User: The target is an HTH cro/C1-type domain-containing protein from Sneathia.

Target sequence: MKYKYQNLKDTIKEKGYMLEYIARELGISPITLNSKIKGTCPFKLPEMYKIIDTLDLKKEDILNIFFEIKSH

Starting minibinder: SEEVRKKFLEIMEEDLPQLRKLAKKYGLSYEELKQLTVKQIGKIIQYERKQKGEPLNEKEVKEVTKELEKLYDEFMKKNQ

The two are predicted to dock like this:
């Protein structure tokens, strides 16, 4: 359990994006994005919105990635 | 506390339109949007306290979370 947002990291890979591309979309460095995915630095709300839109996440993905909520 | 309220209002006044857009686009309920928002603001507060050398303990984290939930409900009622 090396990354707090491992599901996010996996989803980025599965959708075929490079982390560098996602970082550019957020307006942050790849090093900073990696820190946020690890959980060392918190995501800002606009950064979360941009990730959600860029990846075209579904509601269930949003909840699983950012809330760590398990339904039932 | 004044610290929590000030940070909450700073974020909400800037982000409310985007939060509403997110909820509408993805069909988030009031409670789902509230949980997303409160948890993220709480993480930001915890991070800022850690950077100052004044980290919140587990009890204080729970208290901040409850305060943020109350502030969220009050804010959204006023801003309908």
């Amino acid at each position: 359990m090396k990354y707090k947002y491992q599901n996010l990291k996996d989803t980025i890979k599965e959708k075929g994006y490079m982390l560098e591309y996602i970082a550019r979309e957020l307006g942050i460095s790849p090093i900073t994005l990696n820190s946020k995915i690890k959980g060392t630095c918190p995501f800002k709300l606009p950064e979360m919105y941009k990730i959600i839109d860029t990846l075209d996440l579904k509601k269930e993905d949003i909840l699983n990635i950012f809330f760590e909520i398990k339904s039932h | 506390s004044e610290e929590v309220r000030k940070k909450f209002l700073e974020i909400m006044e800037e982000d409310l339109p985007q939060l509403r857009k997110l909820a509408k686009k993805y069909g988030l309920s009031y409670e789902e949007l509230k949980q997303l928002t409160v948890k993220q603001i709480g993480k930001i507060i915890q991070y800022e306290r850690k950077q100052k050398g004044e980290p919140l303990n587990e009890k204080e984290v729970k208290e901040v979370t409850k305060e943020l939930e109350k502030l969220y409900d009050e804010f959204m009622k006023k801003n309908q």

Model: Every structure and binding outcome here is predicted, not measured.

User: In the first trial, what does mutating binder Lys43 to Glu do?

Model: It is predicted to stabilize the complex. In helix 2, lysine sits near the target's similarly charged Lys4. Glutamate turns that likely repulsion into a salt bridge and keeps the hydrogen bond to target Tyr5. This becomes the working design.

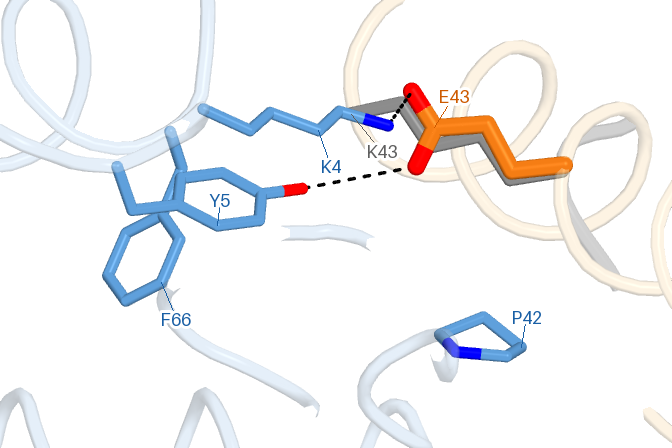
Binder Lys43 (gray) to Glu (orange), with target Lys4, Tyr5, Pro42 and Phe66 (blue). In every panel, a dashed line is a polar contact in that particular model; the text counts only contacts that most of the models share.

User: What about Leu22 to Met, Gly27 to Ile, Ser29 to Tyr and Gln35 to Trp?

Model: A weaker binder is expected, so these are dropped. Beforehand, Leu22 rests against target Tyr49 and Ile52, and Gly27's backbone hydrogen-bonds to target Lys59. The mutant cannot be placed reliably, leaving the cause unclear.

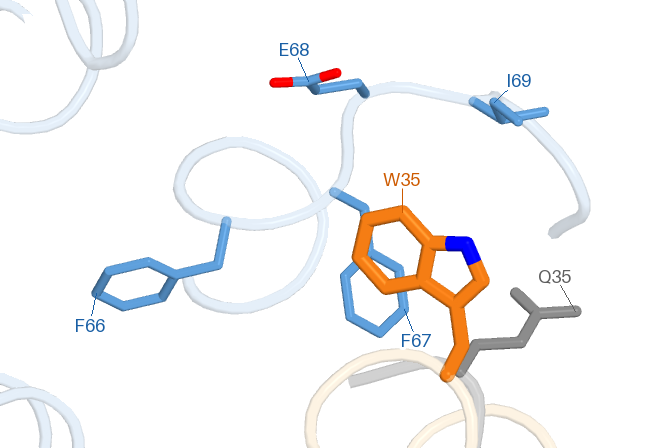
Gln35 to Trp, with target Phe67 and Ile69.

User: And Ile44 to Gln?

Model: Predicted binding is about unchanged, and the working design stays. Isoleucine in helix 2 lies against target Pro42, whereas polar glutamine only grazes target Pro42 and Lys44, suggesting that this packing is dispensable.

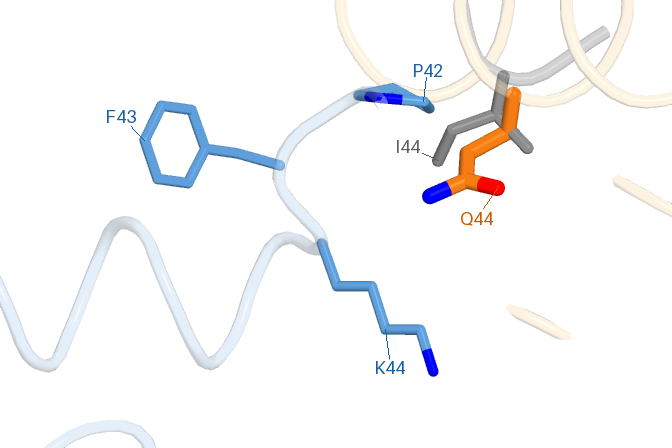
Ile44 to Gln, with target Pro42, Phe43 and Lys44.

User: How do Ser29 to Tyr, Lys39 to His and Tyr47 to Arg fare?

Model: They are predicted to destabilize the complex greatly and are discarded. Lys39 had touched target Phe67, while Tyr47 covered target Cys41 and Pro42. Losing that ring may hurt, but there is no dependable model of the new contacts.

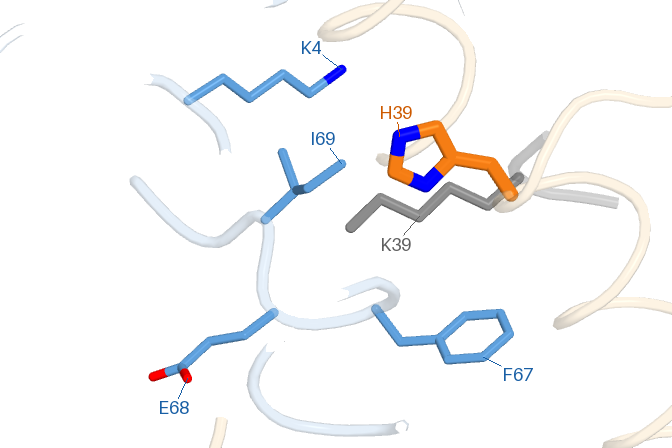
Lys39 to His, with target Lys4, Phe67 and Glu68.

User: What follows from Asp15 to Asn, Leu28 to Phe and Ile44 to Gln?

Model: The result is expected to be a stronger binder and becomes the working design. Asn15 in helix 1 trades contact with target Pro46 for a hydrogen bond to target Tyr49. In the loop, Leu28 reached only target Lys59; the larger phenylalanine also meets the target's hydrophobic Ile62, Leu63 and Phe67. Either could help, but neither is tested alone.

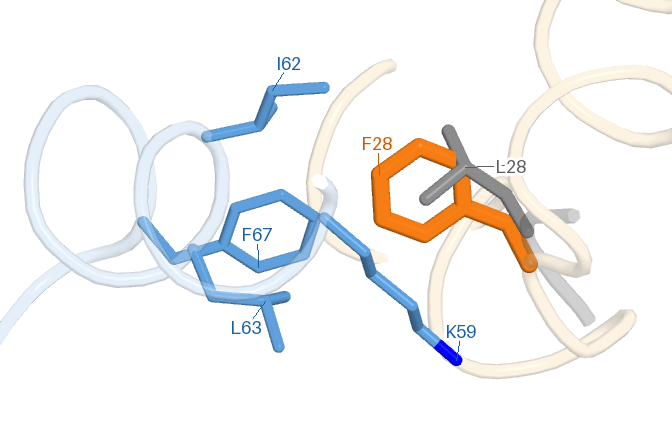
Leu28 to Phe, with target Lys59, Ile62, Leu63 and Phe67.

User: What does Leu19 to Met do?

Model: This helix 1 mutation is predicted to destabilize the complex, so leucine stays. Its branched shape probably fits better against target Leu45 and Tyr49. Methionine merely brushes that tyrosine, which also loses its hydrogen bond with binder Asn15.

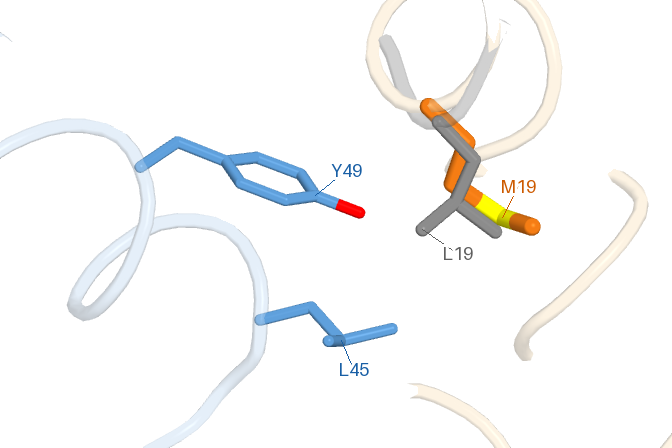
Leu19 to Met, with target Leu45 and Tyr49.

User: And Tyr26 to Lys?

Model: Expected binding is much the same, so it is not adopted. The helix 1 tyrosine contacts target Ile52, Lys58, Lys59 and Ile62. Lysine retains only the last but hydrogen-bonds to target Leu57's backbone, perhaps compensating.

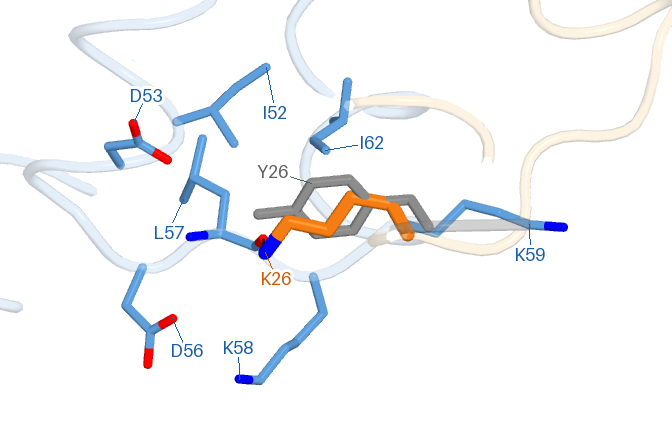
Tyr26 to Lys, with target Ile52, Leu57 and Ile62.

User: What about Tyr26 to Phe?

Model: A stronger binder is expected, and Phe26 joins the working design. The ring touches the same target residues, so contacts alone do not explain the gain. Removing the hydroxyl may avoid partly burying an unpaired polar group.

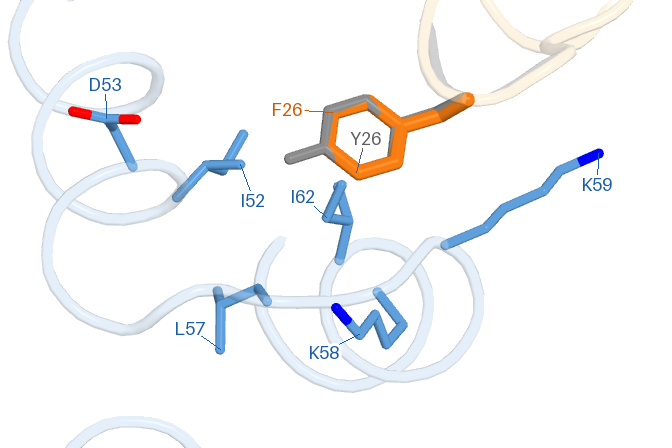
Tyr26 to Phe, with target Ile52, Lys58, Lys59 and Ile62.

User: How does a trial of Gln18 to Phe, Gly27 to Glu and Tyr47 to Leu go?

Model: It is expected to give a much weaker binder and is set aside. Phe18 adds packing against target Leu45 and Pro46, and Glu27 preserves the backbone bond to target Lys59. However, Leu47 no longer reaches target Thr40 and Cys41, and binder Asn15 and Leu19 lose their interactions with target Tyr49. Those losses may outweigh the added packing.

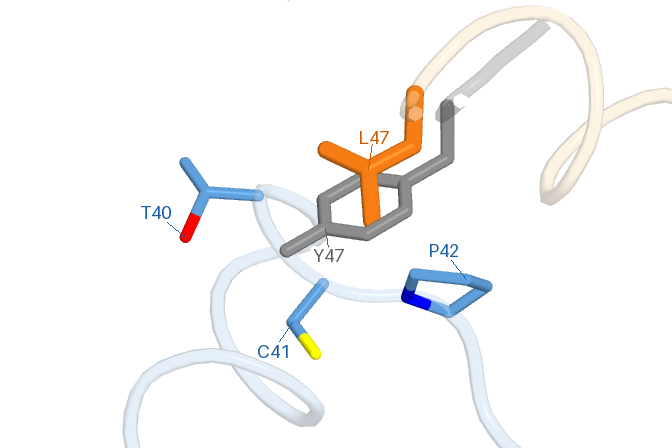
Tyr47 to Leu, with target Thr40, Cys41 and Pro42.

User: And Gln35 to Ser?

Model: Predicted stability holds about level, and the working design keeps glutamine. Neither side chain at this helix 2 position consistently touches the target, which probably explains the indifference.

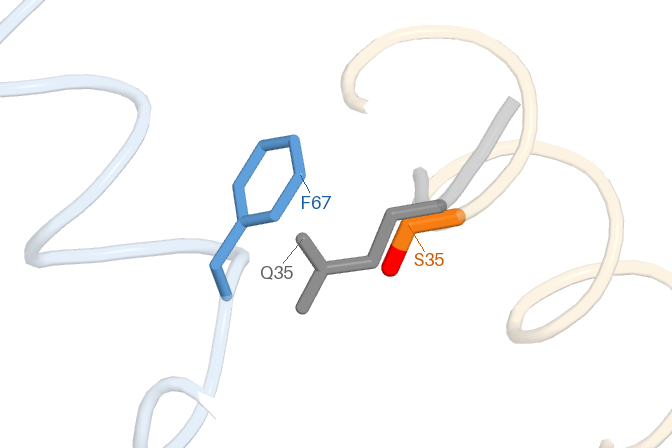
Gln35 to Ser, with target Phe67.

User: What happens with Glu10 to Lys, Glu13 to Asn and Gly42 to Leu?

Model: Together they are predicted to destabilize the complex and are not kept. None makes lasting contact with the target before or after, so the interface offers no clear explanation.

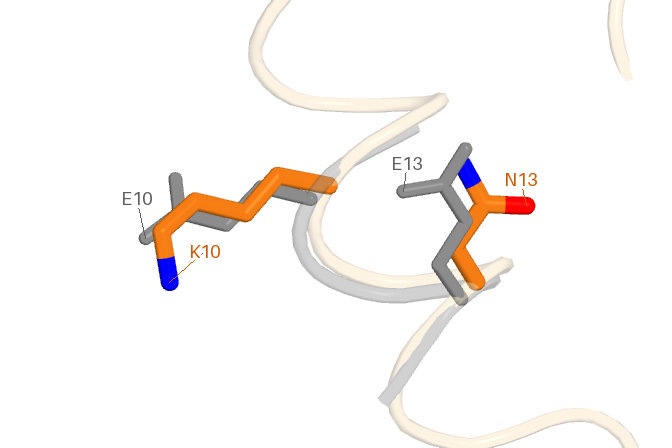
Glu10 to Lys and Glu13 to Asn, with no target residue close enough to draw.

User: What about Glu10 to Lys, Glu13 to Asn, Gln35 to Ser and Gln40 to Asn?

Model: This set is predicted to stabilize the complex, and all four carry forward. Only position 40, in helix 2, steadily touches the target: asparagine keeps glutamine's hydrogen bond to target Phe43's backbone and its contact with target Leu45. Binder Gln44 now bonds to that backbone too and rests against target Pro42. The shorter Asn40 may make room for this, though its effect is not isolated.

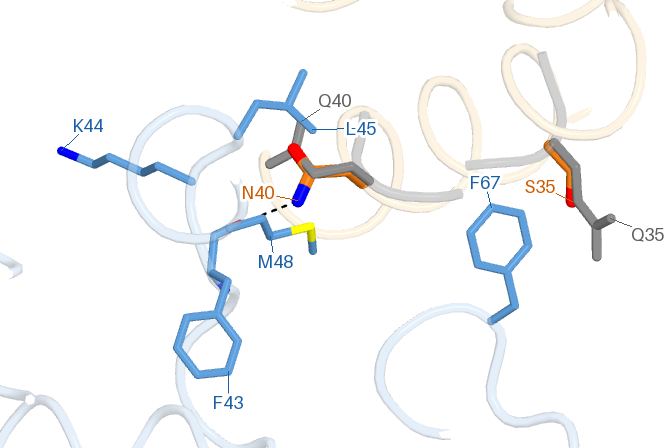
Gln40 to Asn and Gln35 to Ser, with target Phe43, Leu45 and Phe67.

User: And Phe28 to Met, Glu43 to Met, Gln44 to Leu and Tyr47 to Ile?

Model: A far weaker binder is expected, so the working design stands. These mutations remove two interface rings, the charge pairing with target Lys4 and an amide bonding to target Phe43. Any could matter, but no trustworthy bound arrangement emerges.

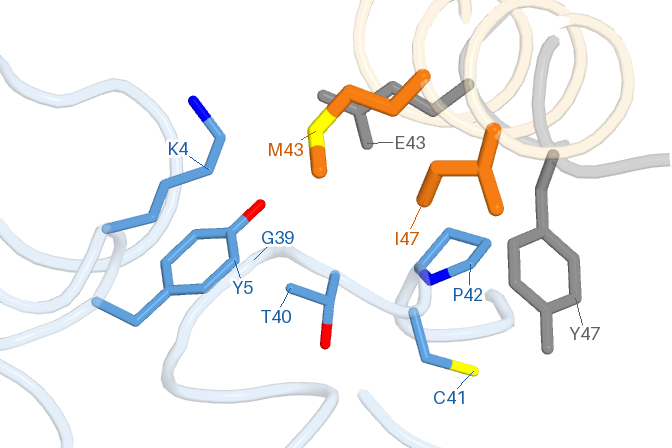
Tyr47 to Ile and Glu43 to Met, with target Lys4, Cys41 and Pro42.

User: How do Lys39 to Asn, Gln46 to Lys and Leu68 to Ile fare?

Model: They are expected to make a stronger binder and enter the working design. Lys39 hydrogen-bonded to target Tyr5 but sat near positive target Lys4; neutral asparagine instead touches target Glu68. Binder positions 46 and 68, in helices 2 and 3, lack persistent target contacts. Relief of repulsion is plausible, though the three change together.

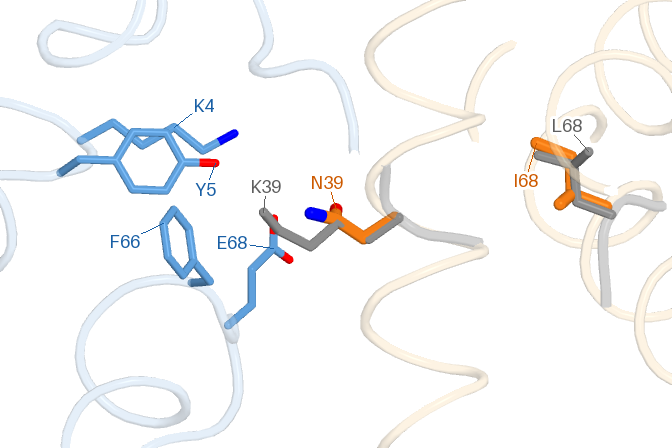
Binder Lys39 to Asn and Leu68 to Ile, with target Lys4, Tyr5 and Glu68.

User: What follows from Asn15 to Asp, Phe28 to Leu, Glu43 to Gln and Gln44 to Ile?

Model: They are predicted to destabilize the complex severely and are dropped. Asp15 loses the hydrogen bond to target Tyr49, Ile44 loses the one to target Phe43, and Leu28 misses the hydrophobic patch. Gln43 replaces the salt bridge with hydrogen bonds to target Lys4 and Glu68. The losses may add up.

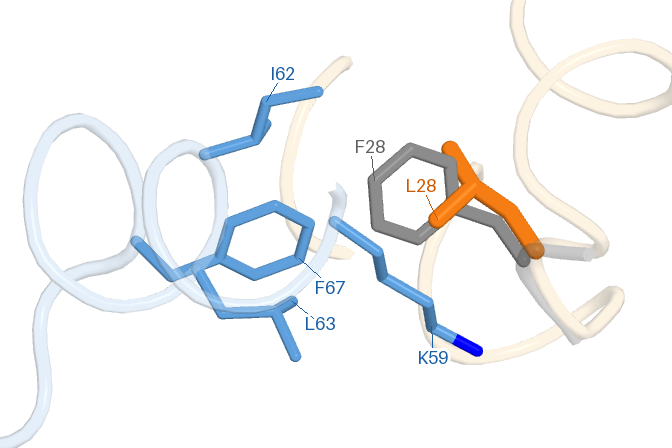
Phe28 to Leu, with target Lys59, Ile62, Leu63 and Phe67.

User: And Leu19 to Met, Phe28 to Ile and Glu32 to Leu?

Model: This variant is expected to be a much weaker binder and is not kept. Met19 loses target Leu45, and Ile28 only skims target Ile62. Leu32 in helix 2 gains packing against target Ile62 and Leu63 but gives up a salt bridge to target Lys59. That packing apparently cannot cover the combined losses.

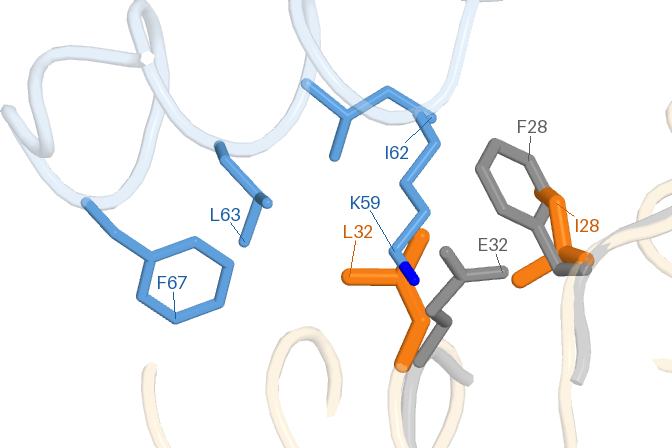
Glu32 to Leu and Phe28 to Ile, with the old binder overlaid on the new pose beside target Lys59, Ile62, Leu63 and Phe67.

User: Which design is best overall?

Model: The working design from the trial that introduces Asn39 is expected to be a far stronger binder than the start: SEEVRKKFLKIMNENLPQLRKLAKKFGFSYEELKSLTVNNIGEQIKYERKQKGEPLNEKEVKEVTKEIEKLYDEFMKKNQ

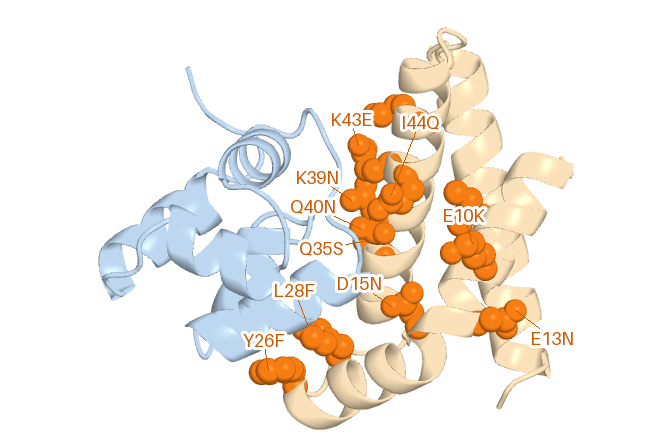
The whole final complex, with the target pale blue, the binder pale orange and side chains differing from the start as orange spheres.

User: What does this target want from a binder?

Model: The predictions favor phenylalanines at binder positions 26 and 28, against target Ile52, Ile62, Leu63 and Phe67, and leucine at 19, against target Leu45 and Tyr49. They favor acids at binder 43 and 32, facing target Lys4 and Lys59, and amides at 15, 40 and 44 for hydrogen bonds to target Tyr49 and the Phe43 backbone. Binder Tyr47 covers target Thr40 through Pro42.

Single mutations support Leu19, Phe26 and Glu43; the other preferences are inferred from combinations. The predictions argue against positive charge near target Lys4, methionine at binder 19, and combinations that remove the rings at binder 28 or 47.